# Shaping a minibinder against L-fucose mutarotase

How can a small helical protein grip a surface that is already comfortable in water? This site on L-fucose mutarotase mixes acidic and basic side chains with exposed loop backbone, a histidine and a tyrosine. A binder must repay the cost of removing water from polar groups while finding enough nonpolar surface to rest against.

Target sequence: MLKNIPSILSPELLKILMEMGHGDEIVIADGNFPAASLAQRLVRLDGHGAVGVLEAVLKLMPLDIYVEKPAALMQVVAGDTVETPIWDEYASIIKTSGEKFDGFEHIDRFDFYDRAKEAYAVVATGEKALYANIILKKGVVA

Starting binder, 69 residues: QSDRRPTRAERRKARRLTERVLDKQARHGIDPDDALRYLRKQFRRMGLSEASIERAMRAVVREMARRRQ

All structures and outcomes here are computed rather than measured, with each replacement judged by how a predictive model rates the resulting interface.

In the starting model, binder helix 1 lies along the target loop containing Y66, while helix 2 presents D34, Y38, K41 and R45 to the target stretch from H22 to D24. Each candidate is compared with the reference, meaning the best design so far. Residues belong to the binder unless identified as the target's.

## I30L/D34S/A35L

What does I30L/D34S/A35L do to the connecting loop and early helix 2?

Result: A large predicted loss. In the reference, I30 rests against target Y66 and V140, D34 hydrogen-bonds to target H22 and Y66, and A35 grazes that tyrosine. The candidate cannot be placed reliably, so lost hydrogen bonds cannot be distinguished from poorly fitting leucines as the cause. The starting design remains the reference.

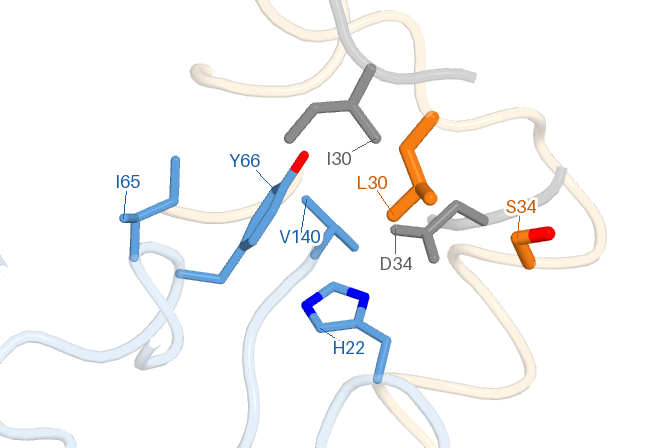
I30L and D34S are shown with old side chains in gray, new ones in orange, and target H22, I65, Y66 and V140 in blue. These views use one predicted model apiece and draw its polar contacts as dashes; the discussion ignores those that don't recur across predictions.

## R45I

How does R45I, exchanging charge for a branched hydrocarbon on helix 2, fare?

Result: Predicted binding is improved. R45 forms a salt bridge with target D24 and a hydrogen bond to the target G23 backbone, but sits near the positive target K137. I45 instead lies against target E25 and R115. Charged residues also offer nonpolar methylene groups, so better packing and relief of repulsion may both contribute.

Elsewhere, R20 gains a hydrogen bond to the target I65 backbone and K41 settles against target G23 and D24, while R20, Q25 and H28 give up some packing. R45I is carried forward.

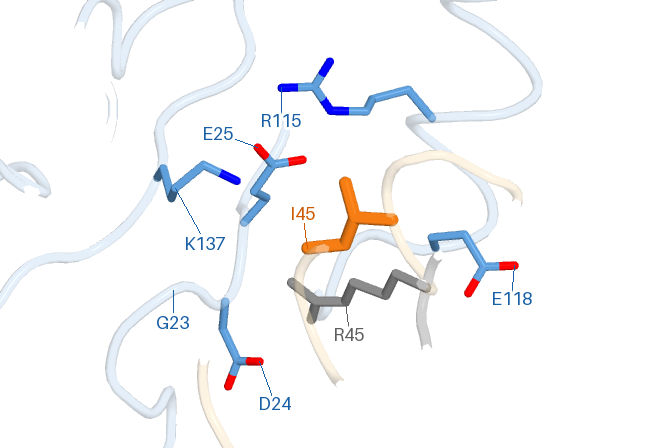
R45I is shown among target G23, D24, E25, R115 and K137.

## K24I/Q42S/I45K

What follows from K24I/Q42S/I45K, which alters helices 1 and 2 together?

Result: Predicted binding is greatly reduced. In the reference, K24 touches target Y66, Q42 hydrogen-bonds to target K137 and the target G23 backbone, and I45 meets target E25 and R115. No dependable arrangement emerges for the candidate, and this comparison alone cannot single out a replacement.

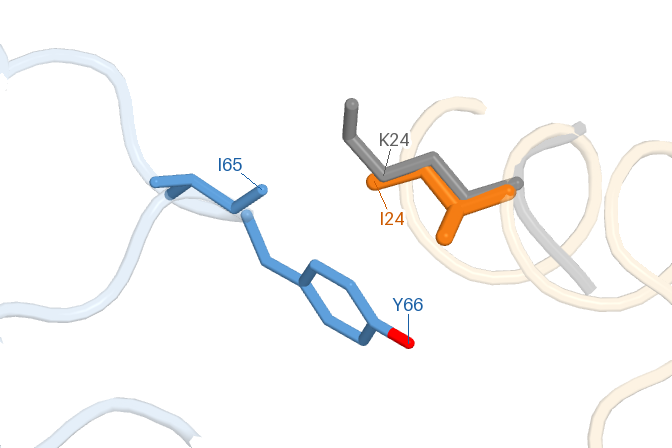
K24I appears beside target I65 and Y66, with the candidate overlaid on the reference pose.

## I45K

What does I45K do on its own?

Result: It is predicted to destabilize the complex strongly. The isoleucine lying against target E25 and R115 becomes a flexible, positive side chain, and the binder's placement becomes uncertain. Repulsion from target R115 and K137 is a plausible cause. This replacement could by itself account for the previous loss.

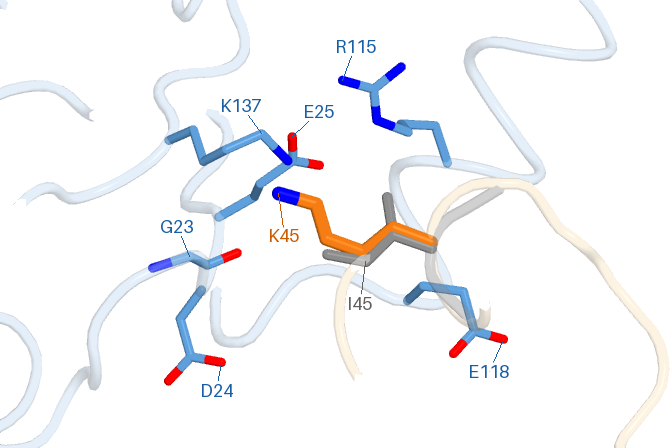
I45K is overlaid on the reference pose near target E25, R115 and K137.

## L17Y/V21S

How does helix 1 respond to L17Y/V21S?

Result: The pair brings a large predicted loss. Y17 rests on target V67, which L17 only brushes, but S21 keeps little of the contact that V21 makes with target Y66. R20 also loses its hydrogen bonds to the backbone of target I65 and Y66. The small, polar serine may cover the ring poorly, or the bulky tyrosine may displace the helix.

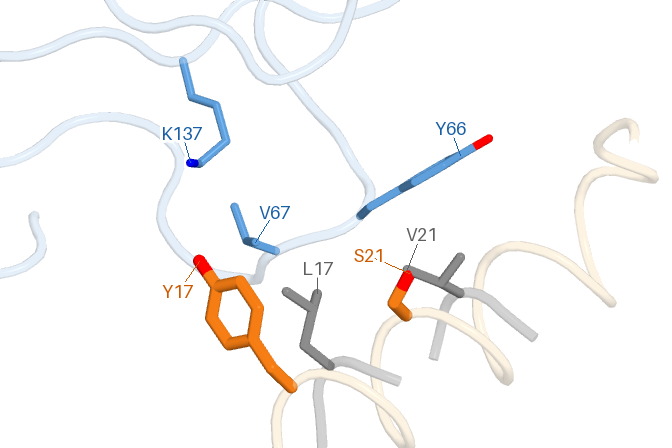
L17Y and V21S are drawn with target Y66, V67 and K137.

## K24Y/Q42L/R44E

What is the effect of K24Y/Q42L/R44E across the first two helices?

Result: Predicted binding is sharply reduced. The candidate has no trustworthy placement, leaving it unknown whether Y24 keeps the contact of K24 with target Y66. Leucine cannot reproduce the hydrogen bonds from Q42 to target G23 and K137, and E44 puts an acid where R44 skims target E118. Either could be costly, but neither is isolated.

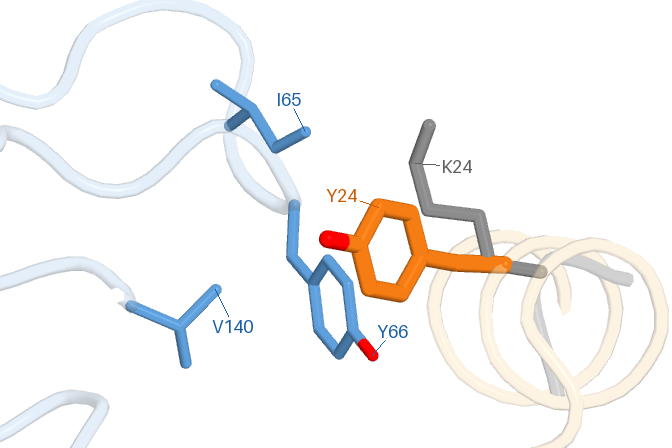
K24Y is superimposed on the reference pose beside target I65, Y66 and V140.

## R16K/D34H/R62A

What comes of R16K/D34H/R62A, with one replacement in each helix?

Result: A predicted gain. D34 has no persistent target contact in the current reference, whereas H34 both hydrogen-bonds to target H22 and lies against it, as a polar ring can. K16 just reaches target E68, where R16 makes no lasting contact, and position 62 has no regular partner before or after. H34 is the likeliest contributor, although it is not tested alone. All three replacements enter the reference.

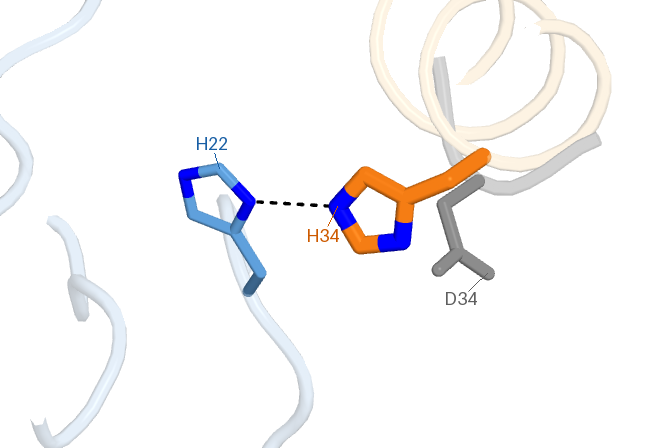
D34H is shown next to target H22.

## Y38N/K41R

How does Y38N/K41R, in the middle of helix 2, affect the design?

Result: The complex is predicted to be greatly destabilized. Y38 nestles among target H22, G23, D64 and Y66, hydrogen-bonding to that aspartate. K41 links the target H22 backbone with the charge of target D24. The candidate's position is unresolved; asparagine may be too short to span the loops, and arginine's broad tip may fit poorly.

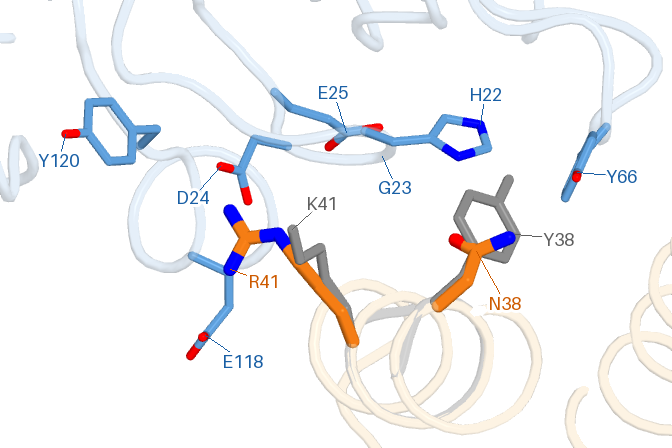
Y38N and K41R are laid onto the reference pose near target H22, G23, D24 and Y66.

## K41N/R44N

What happens when K41N/R44N puts neutral amides on helix 2?

Result: There is a large predicted loss. N41 hydrogen-bonds to target D24 but lacks the lysine's salt bridge, its packing and its bond to the target H22 backbone. N44 gains a hydrogen bond to target E118, which R44 scarcely reaches, while R20 comes near the like charge of target K100. The new bonds apparently do not make up for the lost reach and charge.

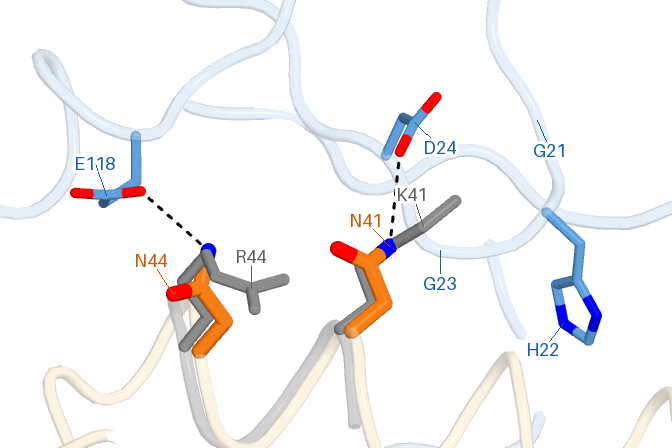
K41N and R44N appear with target H22, G23, D24 and E118.

## I45R

How does I45R, restoring the starting residue, perform in the current reference?

Result: Predicted binding is much reduced. Without the isoleucine against target E25 and R115, the model finds no convincing placement. Arginine and lysine now both fall short of isoleucine, supporting the inference that positive charge is unwelcome beside target R115 and K137.

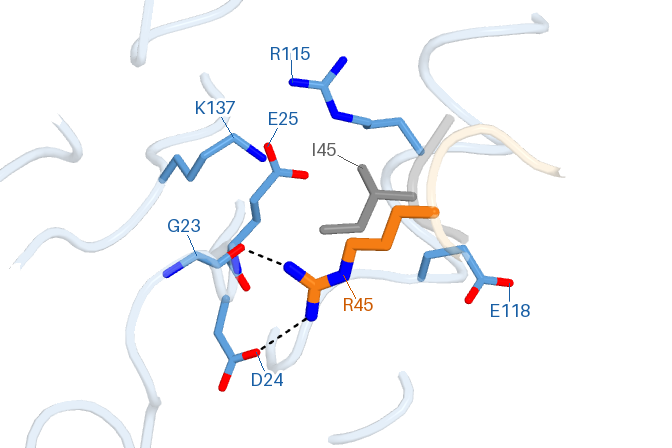
I45R is drawn among target D24, E25, R115 and K137.

## K41H

What does K41H alone do on helix 2?

Result: It causes a large predicted loss. K41 runs along target G23 and D24, pairing with the aspartate and donating a hydrogen bond to the target H22 backbone. The contacts of H41 cannot be assigned with confidence. Histidine is shorter and mostly neutral, so it probably cannot serve both partners.

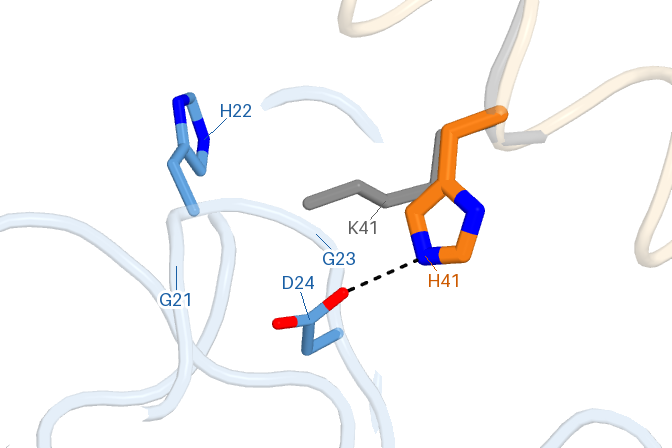
K41H is shown beside target G21, H22, G23 and D24.

## H34E/I45K

What results from H34E/I45K, placing opposite charges near the ends of helix 2?

Result: The pair is predicted to destabilize the complex severely. The binder adopts a different pose: E34 meets target V77 and forms a salt bridge with target R109, replacing the contact of H34 with target H22. K45 has no lasting partner. A new salt bridge thus need not signal progress, and because I45K is already unfavorable alone, the share of H34E is unclear.

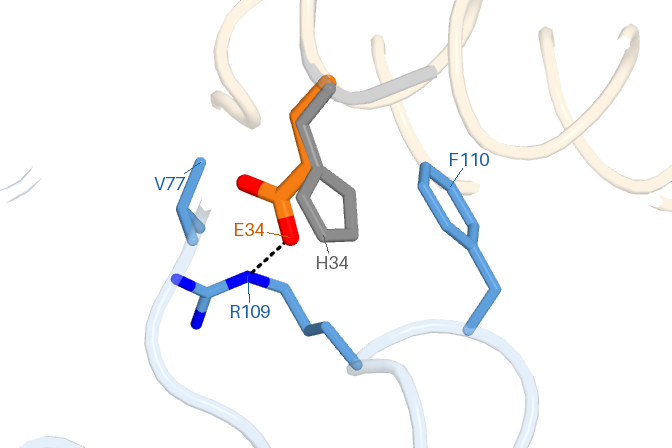
H34E appears with target V77, R109 and F110, with the old binder laid onto the new pose.

## K24I/E50R

How does K24I/E50R, on helices 1 and 3, compare with the reference?

Result: Predicted binding is improved. I24 lies against target Y66 as K24 does, and neither E50 nor R50 holds a target contact. Elsewhere, R44 gains a salt bridge with target E118, and R20 leans on target Y66 while approaching the positive target K100. Isoleucine may suit the aromatic surface better, and R50 may act indirectly, but their effects are not separated. Both are carried forward.

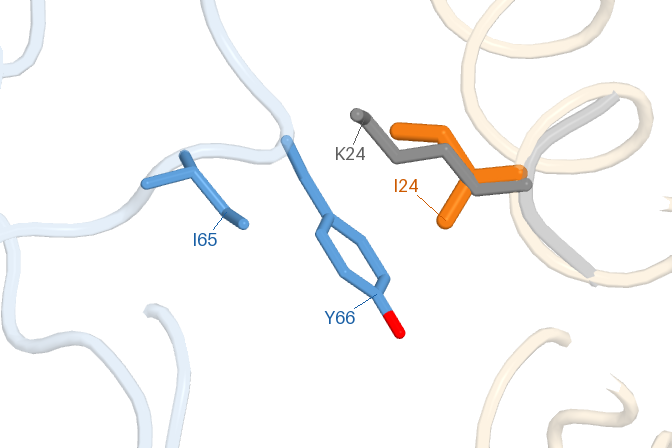
K24I is drawn beside target I65 and Y66.

## Q42S/I45K

What does Q42S/I45K do to this updated reference?

Result: A large predicted loss follows. The binder shifts to another pose, in which neither S42 nor K45 consistently touches the target. Gone are the hydrogen bonds from Q42 to target G23 and K137 and the packing of I45 against target E25 and R115. With I45K present, the cost of serine itself remains unknown.

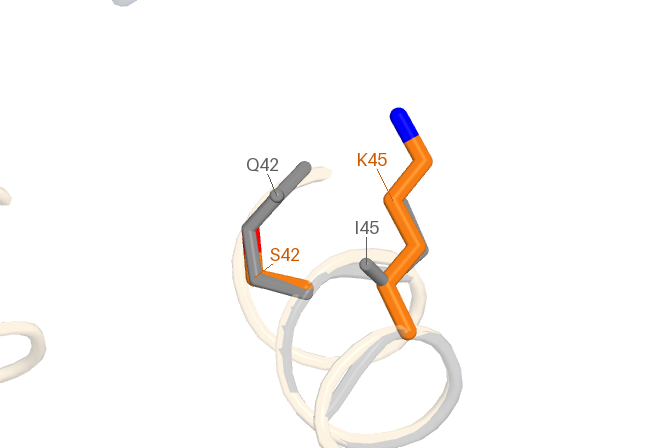
Q42S and I45K are shown with the old binder laid onto the new pose and no target residue close enough to draw.

## R20L/Y38I

How do the aliphatic side chains of R20L/Y38I fare on helices 1 and 2?

Result: Predicted binding is greatly reduced. R20 hydrogen-bonds to the backbone of target I65 and Y66, and Y38 to target D64. Neither new side chain can form such bonds, which may explain why no reliable complex emerges. Added hydrophobicity seems to help only at particular positions.

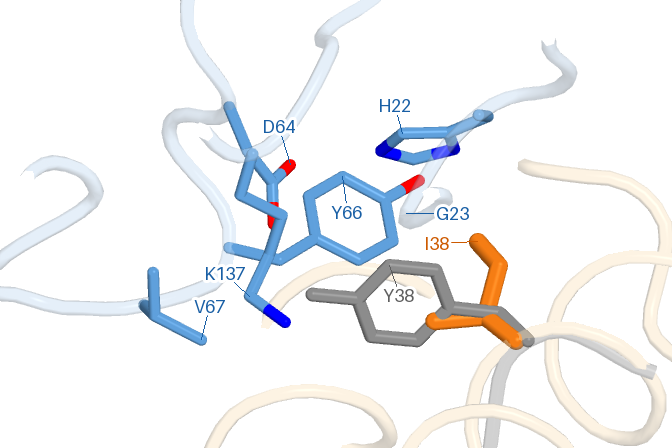
Y38I is overlaid on the reference pose among target H22, G23, D64 and Y66.

## Y38T

What happens with Y38T, which keeps a hydroxyl on a smaller side chain?

Result: The predicted loss is large. Tyrosine bridges target H22 and G23 on one side and target D64 and Y66 on the other, whereas the threonine candidate has no well-defined placement. A hydroxyl so near the backbone probably cannot replace the ring's reach and surface, a limitation shared by asparagine and isoleucine.

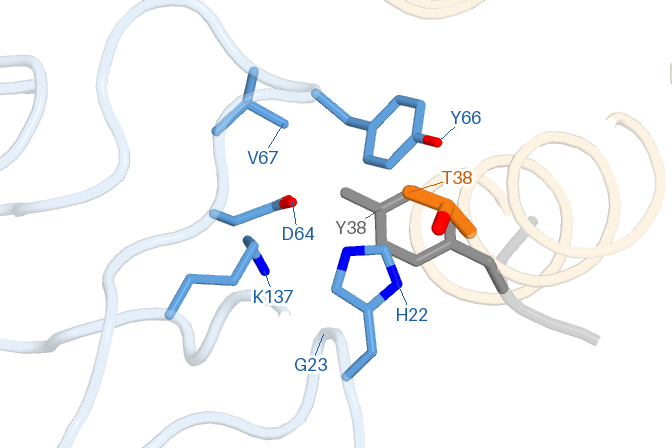
Y38T is shown with target H22, G23, D64 and Y66.

## K16A/Q42I

What is the outcome of K16A/Q42I, making a position on each of helices 1 and 2 nonpolar?

Result: The complex is predicted to be strongly destabilized. Position 16 has no persistent contact as either lysine or alanine. I42 still touches target G23 and K137 but lacks glutamine's hydrogen bonds to them. Covering polar groups without satisfying them is the likelier explanation, though Q42I is not isolated. The reference stands.

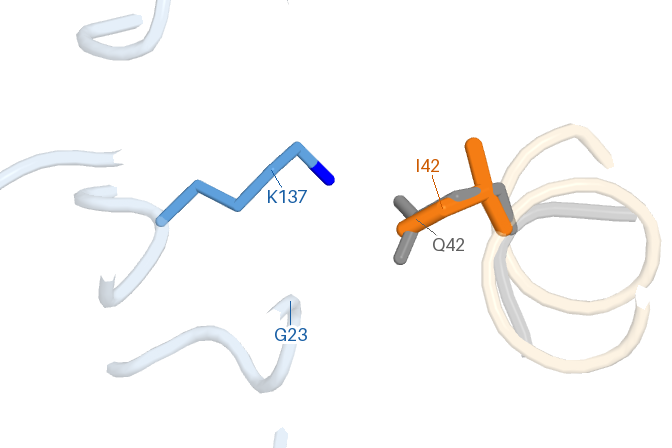
Q42I appears beside target G23 and K137.

## R16K/K24I/D34H/R45I/E50R/R62A

The best design overall combines these replacements and shows a large predicted gain over the start, with a confidently modelled interface.

Final sequence: QSDRRPTRAERRKARKLTERVLDIQARHGIDPDHALRYLRKQFRIMGLSRASIERAMRAVVAEMARRRQ

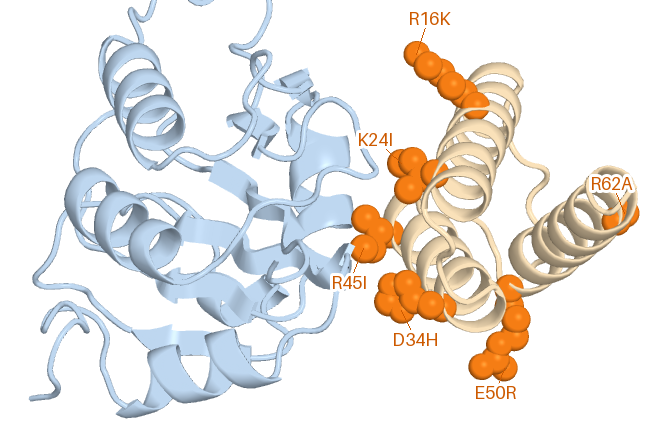
The whole final complex is shown with the target in pale blue, the binder in pale orange and side chains that differ from the start as orange spheres.

## What this target wants from a binder

The predictions favor a helix 2 whose side chains combine packing with well-placed polar groups. At its center, tyrosine at 38 spans the target loops bearing H22 and D64, and lysine at 41 reaches both target D24 and the neighboring backbone. Position 45 favors nonpolar isoleucine against target E25 and R115. Single replacements support all three preferences.

Evidence from combined replacements is less direct. It favors histidine at 34 against target H22, glutamine at 42 bonding to target G23 and K137, and arginine at 44 opposite target E118. On helix 1, it favors nonpolar V21 and I24 against target Y66, with R20 bonding to that loop's backbone.

The predictions argue against positive charge at 45, smaller side chains at 38, shorter neutral ones at 41 and, more tentatively, hydrocarbons in place of the hydrogen-bonding residues at 20 and 42. On this mixed surface, a charge is best judged by all its neighbors, since a nearby like charge may offset a salt bridge.